The binder covers a surface of the single-stranded DNA-binding protein from Actinomycetes that is built from β-strands and neighbouring loops, where exposed aromatic rings lie among polar and basic side chains. It is a helical minibinder of 90 residues that meets this surface with its first and third helices. All structures and outcomes described here are computational predictions, untested by experiment.

Target sequence: MTDSITISGFVATTPRHVITEAGLKITSFRLASNQRRFDRQKNQWVDGETNWYTVSTFRQLAENTATSVKKGERVIVTGRVRIRDWTGDEKSGTSIEVEADALGHDLTWGVSIFARRIIERETRPADAQAPEQEEPAAEEQGGDAEQQPLAAAVPF

Starting binder: GEAEREALERKYFVFMGRLSGRALSVRSIFDANRSVSVAARRRYVAREARRMRRRLRRFLRKHPKLDPELAEIARQYVAAFIAAMYARAQ

Here is the predicted structure of the unmutated complex.
């Protein structure tokens, strides 16, 4: 259905957490992923280009990301990738966006302290019909790259 | 201004990505050559530690307006990697 990707890199902006008018939680940040490649002539890995991604997380993952991940940390992200062209007043470009299914710290270079988030809000019983699925609308709010989202907050 | 800060942070994250990739290469080369003497392993680690510290120091001196928190993150990253490599060399 959509293209899947697993990426890793440095969190390059402070994760920005917002709650839409409809109550959807979104946390977004830029990810700088260095593309290492194996150089067969030197029989070793060498540096490559840096890929820049915009990572978006939704709902519970968004809340957990906002409280767990900081600028400068390394993370591994798996999710669905979209490539979007955008046009601004002076420039146009291409945005590579990843809607995360899961995210965690990259433990290759550090440690993480895990705390289980077990408090389902009291609203769950009052809200509990069956479906907690709140799917479609949330994904369209990734929004307008020209508008403001992470692009406005991104240091690049 | 903000544009200048953003450009500097982009350079920083490109630099850190390259630094982390080199750290992985240093470890890979070390692991592939474990049969050499302990003294040779320690010399390799010391040489690579000096190179890594020098690269970081040069970058930070060249960019004194870098966010201090990012500079500290880079220092901690390098220190942790070097300590881990010395532990492996024993």
């Amino acid at each position: 259905m959509t293209d899947s990707i697993t990426i890793s890199g440095f969190v390059a902006t402070t994760p920005r957490h917002v709650i839409t008018e409809a109550g959807l939680k979104i946390t977004s940040f830029r990810l700088a992923s260095n593309q290492r490649r194996f150089d067969r002539q030197k029989n070793q890995w060498v540096d490559g280009e840096t890929n820049w991604y915009t990572v978006s997380t939704f709902r519970q993952l968004a809340e957990n990301t906002a409280t767990s991940v900081k600028k400068g940390e390394r993370v591994i992200v798996t999710g669905r990738v979209r490539i979007r062209d955008w046009t601004g007043d002076e420039k146009s470009g291409t945005s590579i966006e990843v809607e995360a299914d899961a995210l965690g710290h990259d433990l290759t270079w550090g440690v993480s302290i895990f705390a289980r988030r077990i408090i389902e809000r009291e609203t769950r019983p009052a809200d509990a019909q069956a479906p907690e699925q709140e799917e479609p609308a949330a994904e369209e709010q990734g929004g307008d790259a020209e508008q403001q989202p992470l692009a406005a907050a991104v240091p690049f | 201004g903000e544009a200048e800060r953003e450009a500097l942070e982009r350079k920083y994250f490109v630099f850190m990505g390259r630094l982390s990739g080199r750290a992985l290469s240093v470890r890979s080369i070390f692991d592939a050559n474990r049969s050499v003497s302990v003294a040779a392993r320690r010399r390799y680690v010391a040489r690579e530690a000096r190179r890594m510290r020098r690269r970081l120091r040069r970058f930070l001196r060249k960019h004194p307006k870098l966010d201090p928190e990012l500079a500290e993150i880079a220092r901690q990253y390098v220190a942790a990697f070097i300590a881990a490599m010395y532990a492996r060399a024993q």

At the outset, binder Phe13 lies across target residues Phe10, Val11 and Ala12, and binder Glu9 forms a salt bridge with target Lys71. Further along, both helices touch target Trp109. Each variant is compared with the parent sequence, meaning the best design up to that point.

E6K/R10M ranks about level with the parent sequence and is not kept. Binder Glu6 only grazes the target's C-terminal tail, and lysine finds no lasting contact. Met10 rests on target Trp52 as the arginine did, shedding both an unfavourable approach to target Arg30 and a contact with target Phe156. These changes may cancel, or simply matter little.

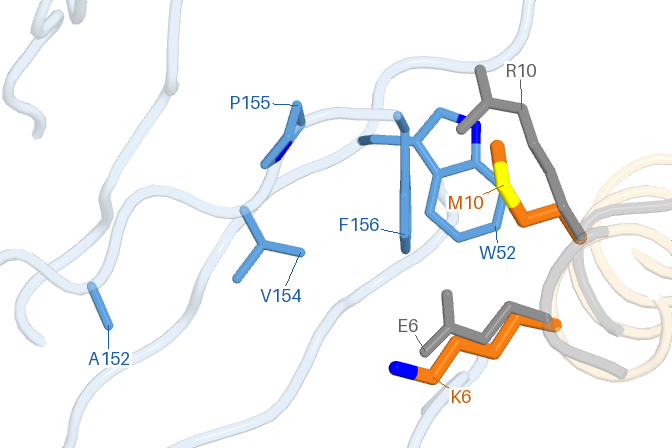
R10M and E6K near target Trp52, Val154 and Phe156, with old side chains in gray, new ones in orange and target residues in blue. Only one of the repeated predictions is pictured each time, with dashes for its possible hydrogen bonds; the text goes by what most predictions agree on, which may be fewer bonds.

G17L/S35G is predicted to improve binding and becomes the parent sequence. Binder Gly17 hardly reaches the target, whereas leucine settles against target Phe10, Ala32, Ser33 and Asn34, although a few neighbouring contacts lapse. Binder position 35, in a loop, stays clear of the interface. Filling the space over the strands is the likelier benefit, but the swaps are not tested separately.

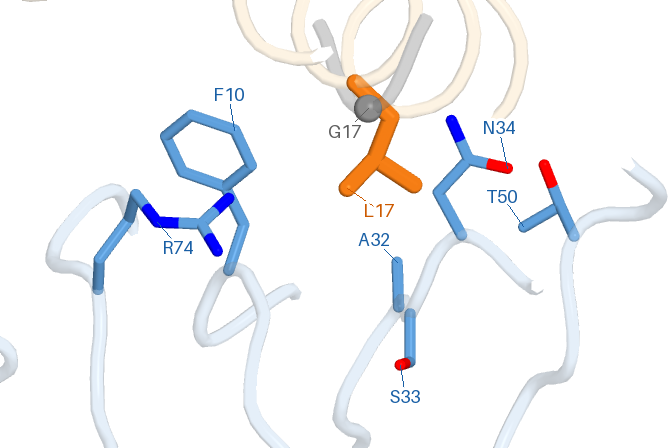
G17L beside target Phe10, Ala32, Ser33 and Asn34.

E9M scores far below the parent sequence. The binder's salt bridge to target Lys71 disappears, and methionine merely brushes that lysine and target Ala12. An uncharged chain cannot replace the electrostatic attraction, which probably accounts for the drop.

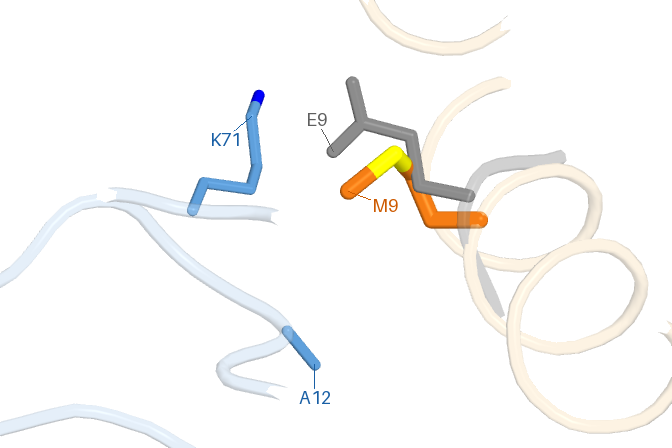
E9M with target Ala12 and Lys71.

L17F is expected to hurt considerably. The ring keeps leucine's partners and also reaches target Gly9, but binder Phe13 shifts from target Val11 toward Trp52, binder Val14 leaves target Thr50, and the backbone of binder Gly21 loses a hydrogen bond to target Arg36. Phenylalanine seems too bulky here to let the rest of the helix sit as before.

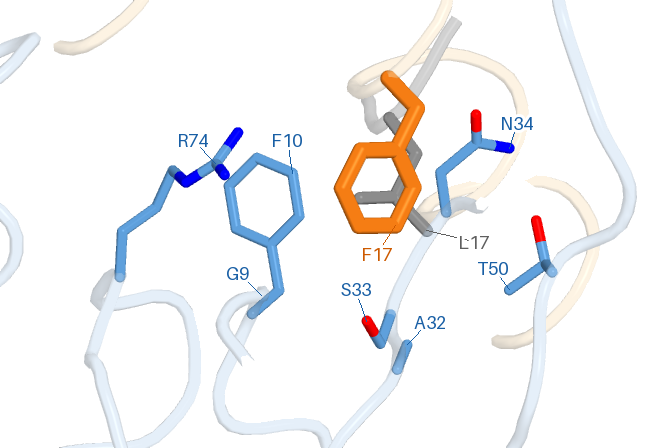
L17F among target Gly9, Phe10, Ala32, Ser33 and Asn34.

V14N/F81L ranks lower than the parent sequence. Binder Asn14 hydrogen-bonds to target Thr50, where valine made a nonpolar contact, and binder Leu81 still touches target Trp109. New hydrogen bonds to target Arg74 appear as well. The contacts offer no clear reason for the decline, and either swap could be responsible.

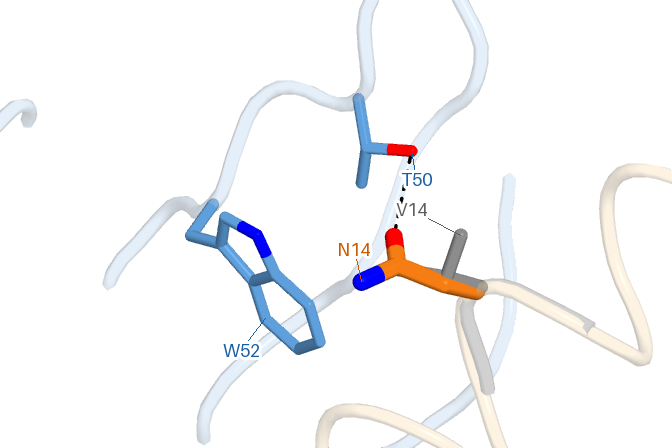
V14N near target Thr50 and Trp52, with the old binder laid onto the new pose.

With S25N/A84H, the design ranks higher, and both swaps are carried forward. Like the serine before it, binder Asn25 hydrogen-bonds to target Arg36 and the backbone of target Trp45. Binder His84 offers target Trp109 a ring in place of a methyl group. Elsewhere, binder Ala80 joins the packing on that tryptophan and binder Ser20 bonds to target Arg74, while the backbone bond from binder Gly21 is lost. Fuller coverage of the tryptophan may help, though neither swap can be credited alone.

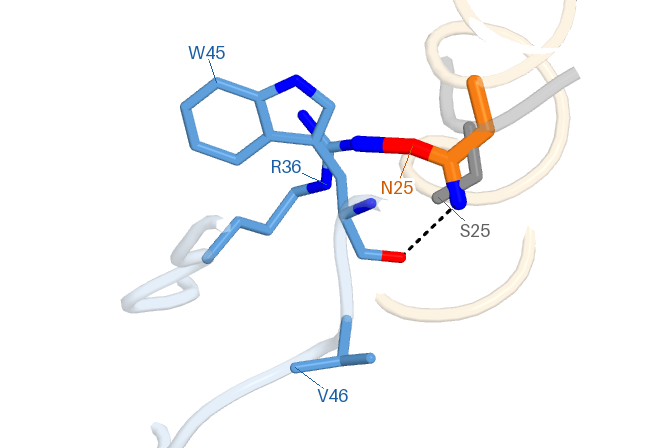
S25N with target Arg36, Trp45 and Val46.

V14Q/L70Y is predicted to impair binding severely. Binder Gln14 extends beyond target Thr50 to Trp52, and binder Tyr70 adds a hydrogen bond to the packing that leucine made on target Lys71. However, binder Phe13 loses target Val11 and binder Ile73 loses target Gly72. The larger side chains may gain their contacts by unseating their neighbours.

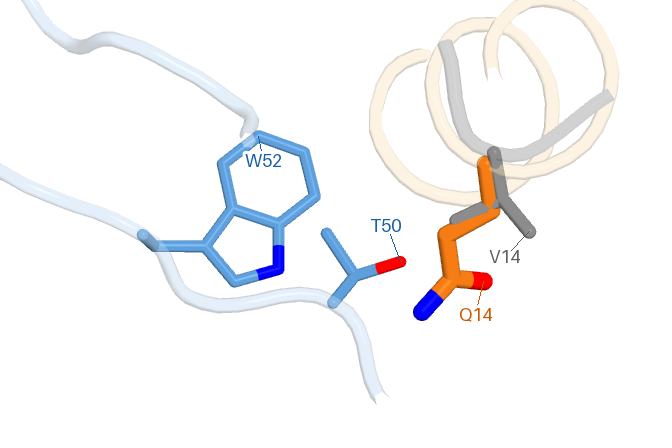
V14Q beside target Thr50 and Trp52.

R10Y/D67E scores below the parent sequence. Binder Tyr10 lies on target Trp52 as arginine did, and binder residue 67 remains at the edge of target Lys71's reach. Binder Ala80 slips off target Trp109, but these small differences do not clearly explain the result.

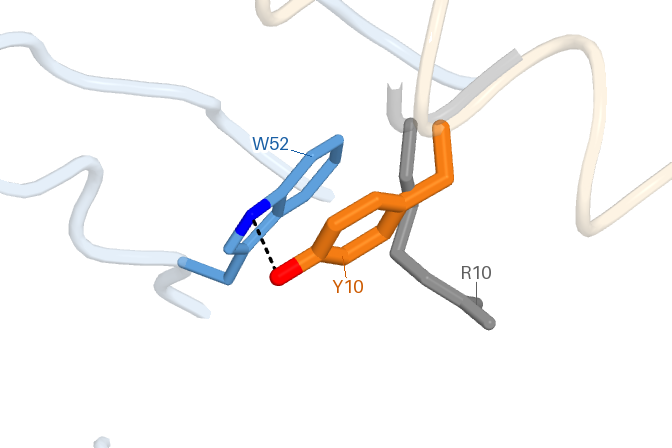
R10Y against target Trp52.

A23I leaves the ranking essentially unchanged, so alanine stays. Either side chain touches target Trp109, but with isoleucine present, binder Ala80 and Phe81 no longer do, and binder Tyr77 loses a hydrogen bond to the backbone of target Arg74. Extra bulk on the first helix appears just to displace contacts from the third.

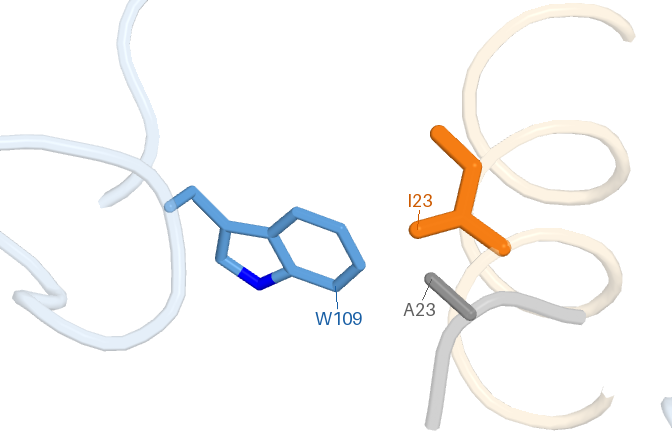
A23I next to target Trp109.

F13Y/R18Q is expected to hurt. Binder Tyr13 retains most of phenylalanine's packing, reaches target Trp52, and hydrogen-bonds to the backbone of target Val11 instead of packing on that residue. Binder position 18 only skims target Asp47 in either form. Burying a hydroxyl may cost more than its bond repays, although the lost positive charge could also contribute.

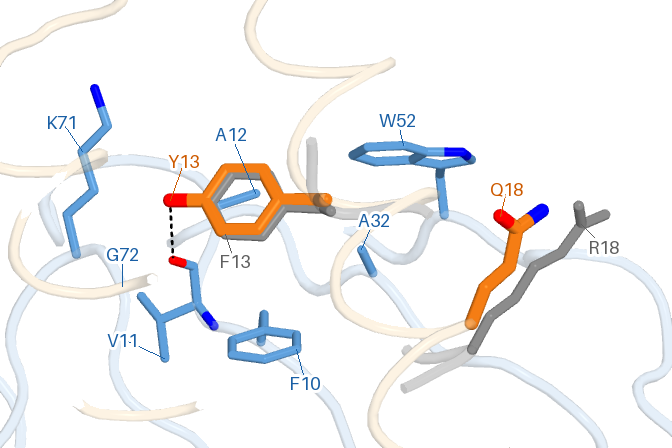
The F13Y/R18Q variant near target Phe10, Val11, Ala12, Trp52 and Gly72.

F13R/M16L ranks far lower, and no reliable bound arrangement emerges. In the parent sequence, binder Phe13 covers target Phe10, Val11, Ala12 and Gly72, with binder Met16 also on target Phe10. Arginine would put a charge on this largely nonpolar patch, making it the more suspect swap, but there are no dependable new contacts to confirm that.

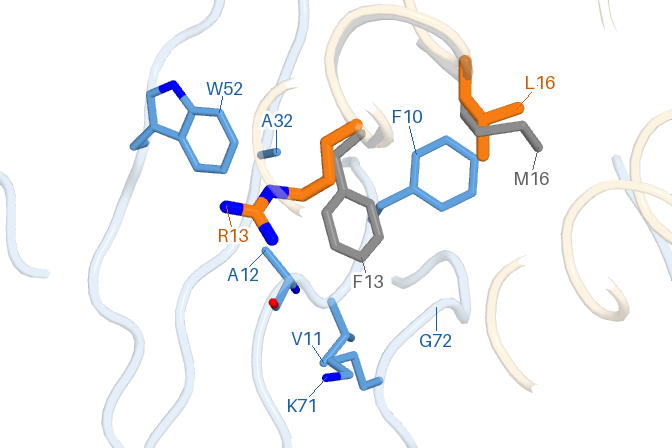
F13R/M16L laid onto the earlier design's pose, near target Phe10, Val11, Ala12 and Gly72.

R10W, on its own, scores below the parent sequence. The new ring meets target Trp52, arginine's partner, and the contacts otherwise look the same. Taken with the tyrosine and methionine variants, this suggests that binder position 10 suits a flexible chain better than a rigid ring.

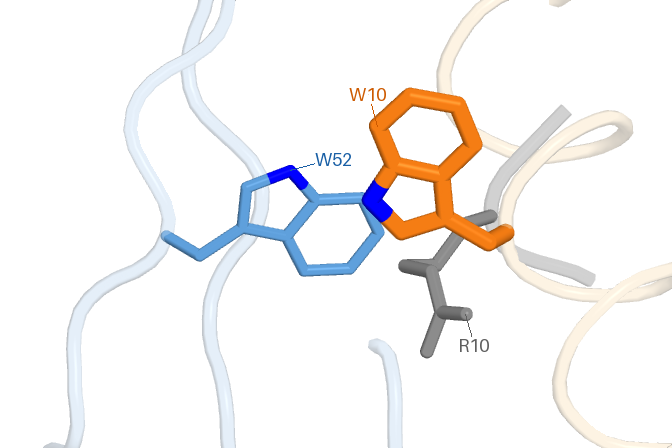
R10W against target Trp52.

For E9R/F81Q, predicted binding is greatly impaired, and the binder's placement becomes uncertain. Binder Arg9 would face target Lys71 with a like charge where the salt bridge had been, while binder Gln81 would replace a ring on target Trp109 with a polar amide. Both are plausible liabilities.

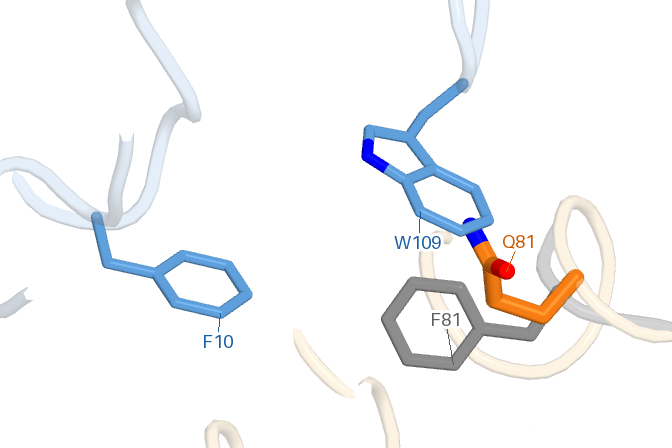
F81Q near target Phe10 and Trp109, with the variant laid onto the earlier design's pose.

E9Y/F81L also ranks far below the parent sequence. Binder Tyr9 packs on target Ala12 and hydrogen-bonds to its backbone, but the salt bridge to target Lys71 is gone. Binder Leu81 stays on target Trp109 as binder Ala80 leaves it. Leucine may share the blame, yet every replacement of Glu9 accompanies a steep fall, which points to the missing negative charge.

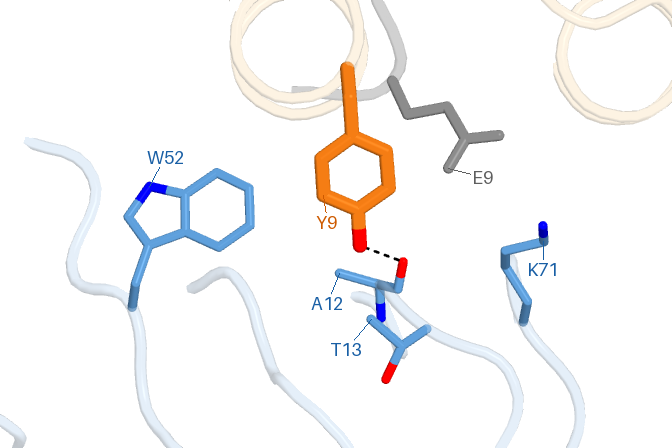
E9Y with target Ala12, Thr13, Trp52 and Lys71.

L17Q is expected to hurt badly. Glutamine occupies much the same site as leucine and hydrogen-bonds to target Arg74 and the backbone of target Ala32, while binder Ser20 loses its hold on target Arg74 and Trp109. The new bonds probably fail to repay the cost of removing water from an amide and giving up leucine's nonpolar fit.

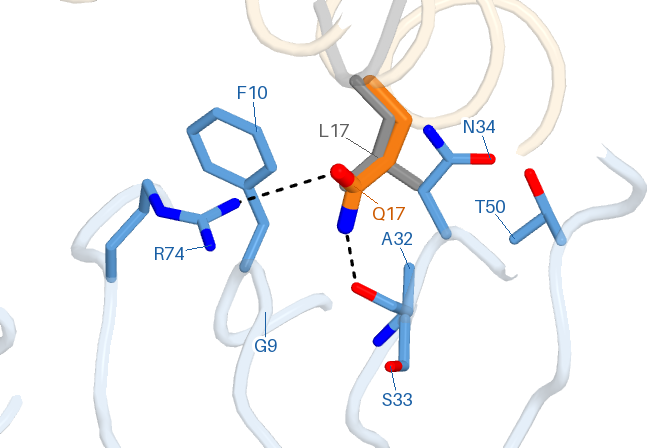
L17Q among target Phe10, Ala32, Ser33, Asn34 and Arg74.

S20N scores above the parent sequence and is kept. Serine hydrogen-bonded to target Arg74 and touched Trp109, whereas asparagine packs on target Phe10 and Arg74 and hydrogen-bonds to Trp109. Binder Phe13, Arg18 and Arg27 pick up contacts with target Lys71, Asp47 and Trp109 respectively, while binder Tyr77 lets go of target Arg74. The amide seems well sized to link the strand surface with the tryptophan loop.

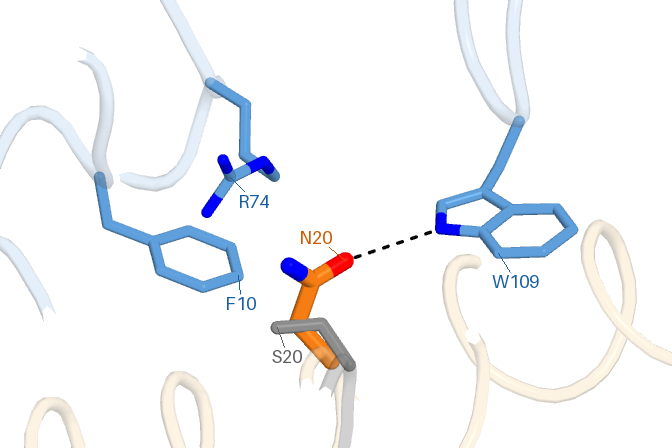
S20N with target Phe10, Arg74 and Trp109.

The best design overall combines G17L/S20N/S25N/S35G/A84H. It ranks far higher than the starting binder, and its interface is predicted with confidence.

Final binder: GEAEREALERKYFVFMLRLNGRALNVRSIFDANRGVSVAARRRYVAREARRMRRRLRRFLRKHPKLDPELAEIARQYVAAFIAHMYARAQ

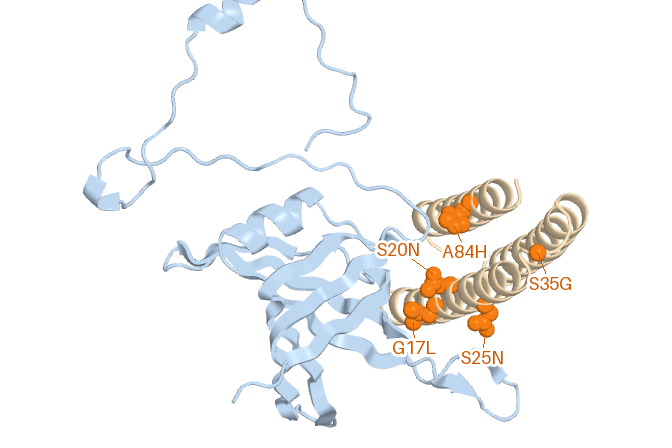
The whole final complex, with the target in pale blue, the binder in pale orange and side chains that differ from the start as orange spheres.

The predictions favor a binder that covers the strands around target Phe10 with well-fitted nonpolar side chains: phenylalanine at binder position 13 and leucine at 17, where both a ring and an amide do much worse. They also favor an acid at binder position 9, opposite target Lys71, and asparagine at 20, between target Phe10, Arg74 and Trp109. In the best model, binder Ala23, Leu24, Tyr77, Phe81 and His84 surround that tryptophan, and binder Asn25 hydrogen-bonds to target Arg36 and Trp45, although their individual contributions are unresolved.

The changes to avoid are loss of the charge at binder position 9, aromatic rings at 10 and, less certainly because they come only from paired swaps, polar groups at 13 and 14 or smaller side chains at 81. On this surface, an added hydrogen bond is no assurance of better predicted binding, particularly when it replaces a salt bridge or snug nonpolar packing.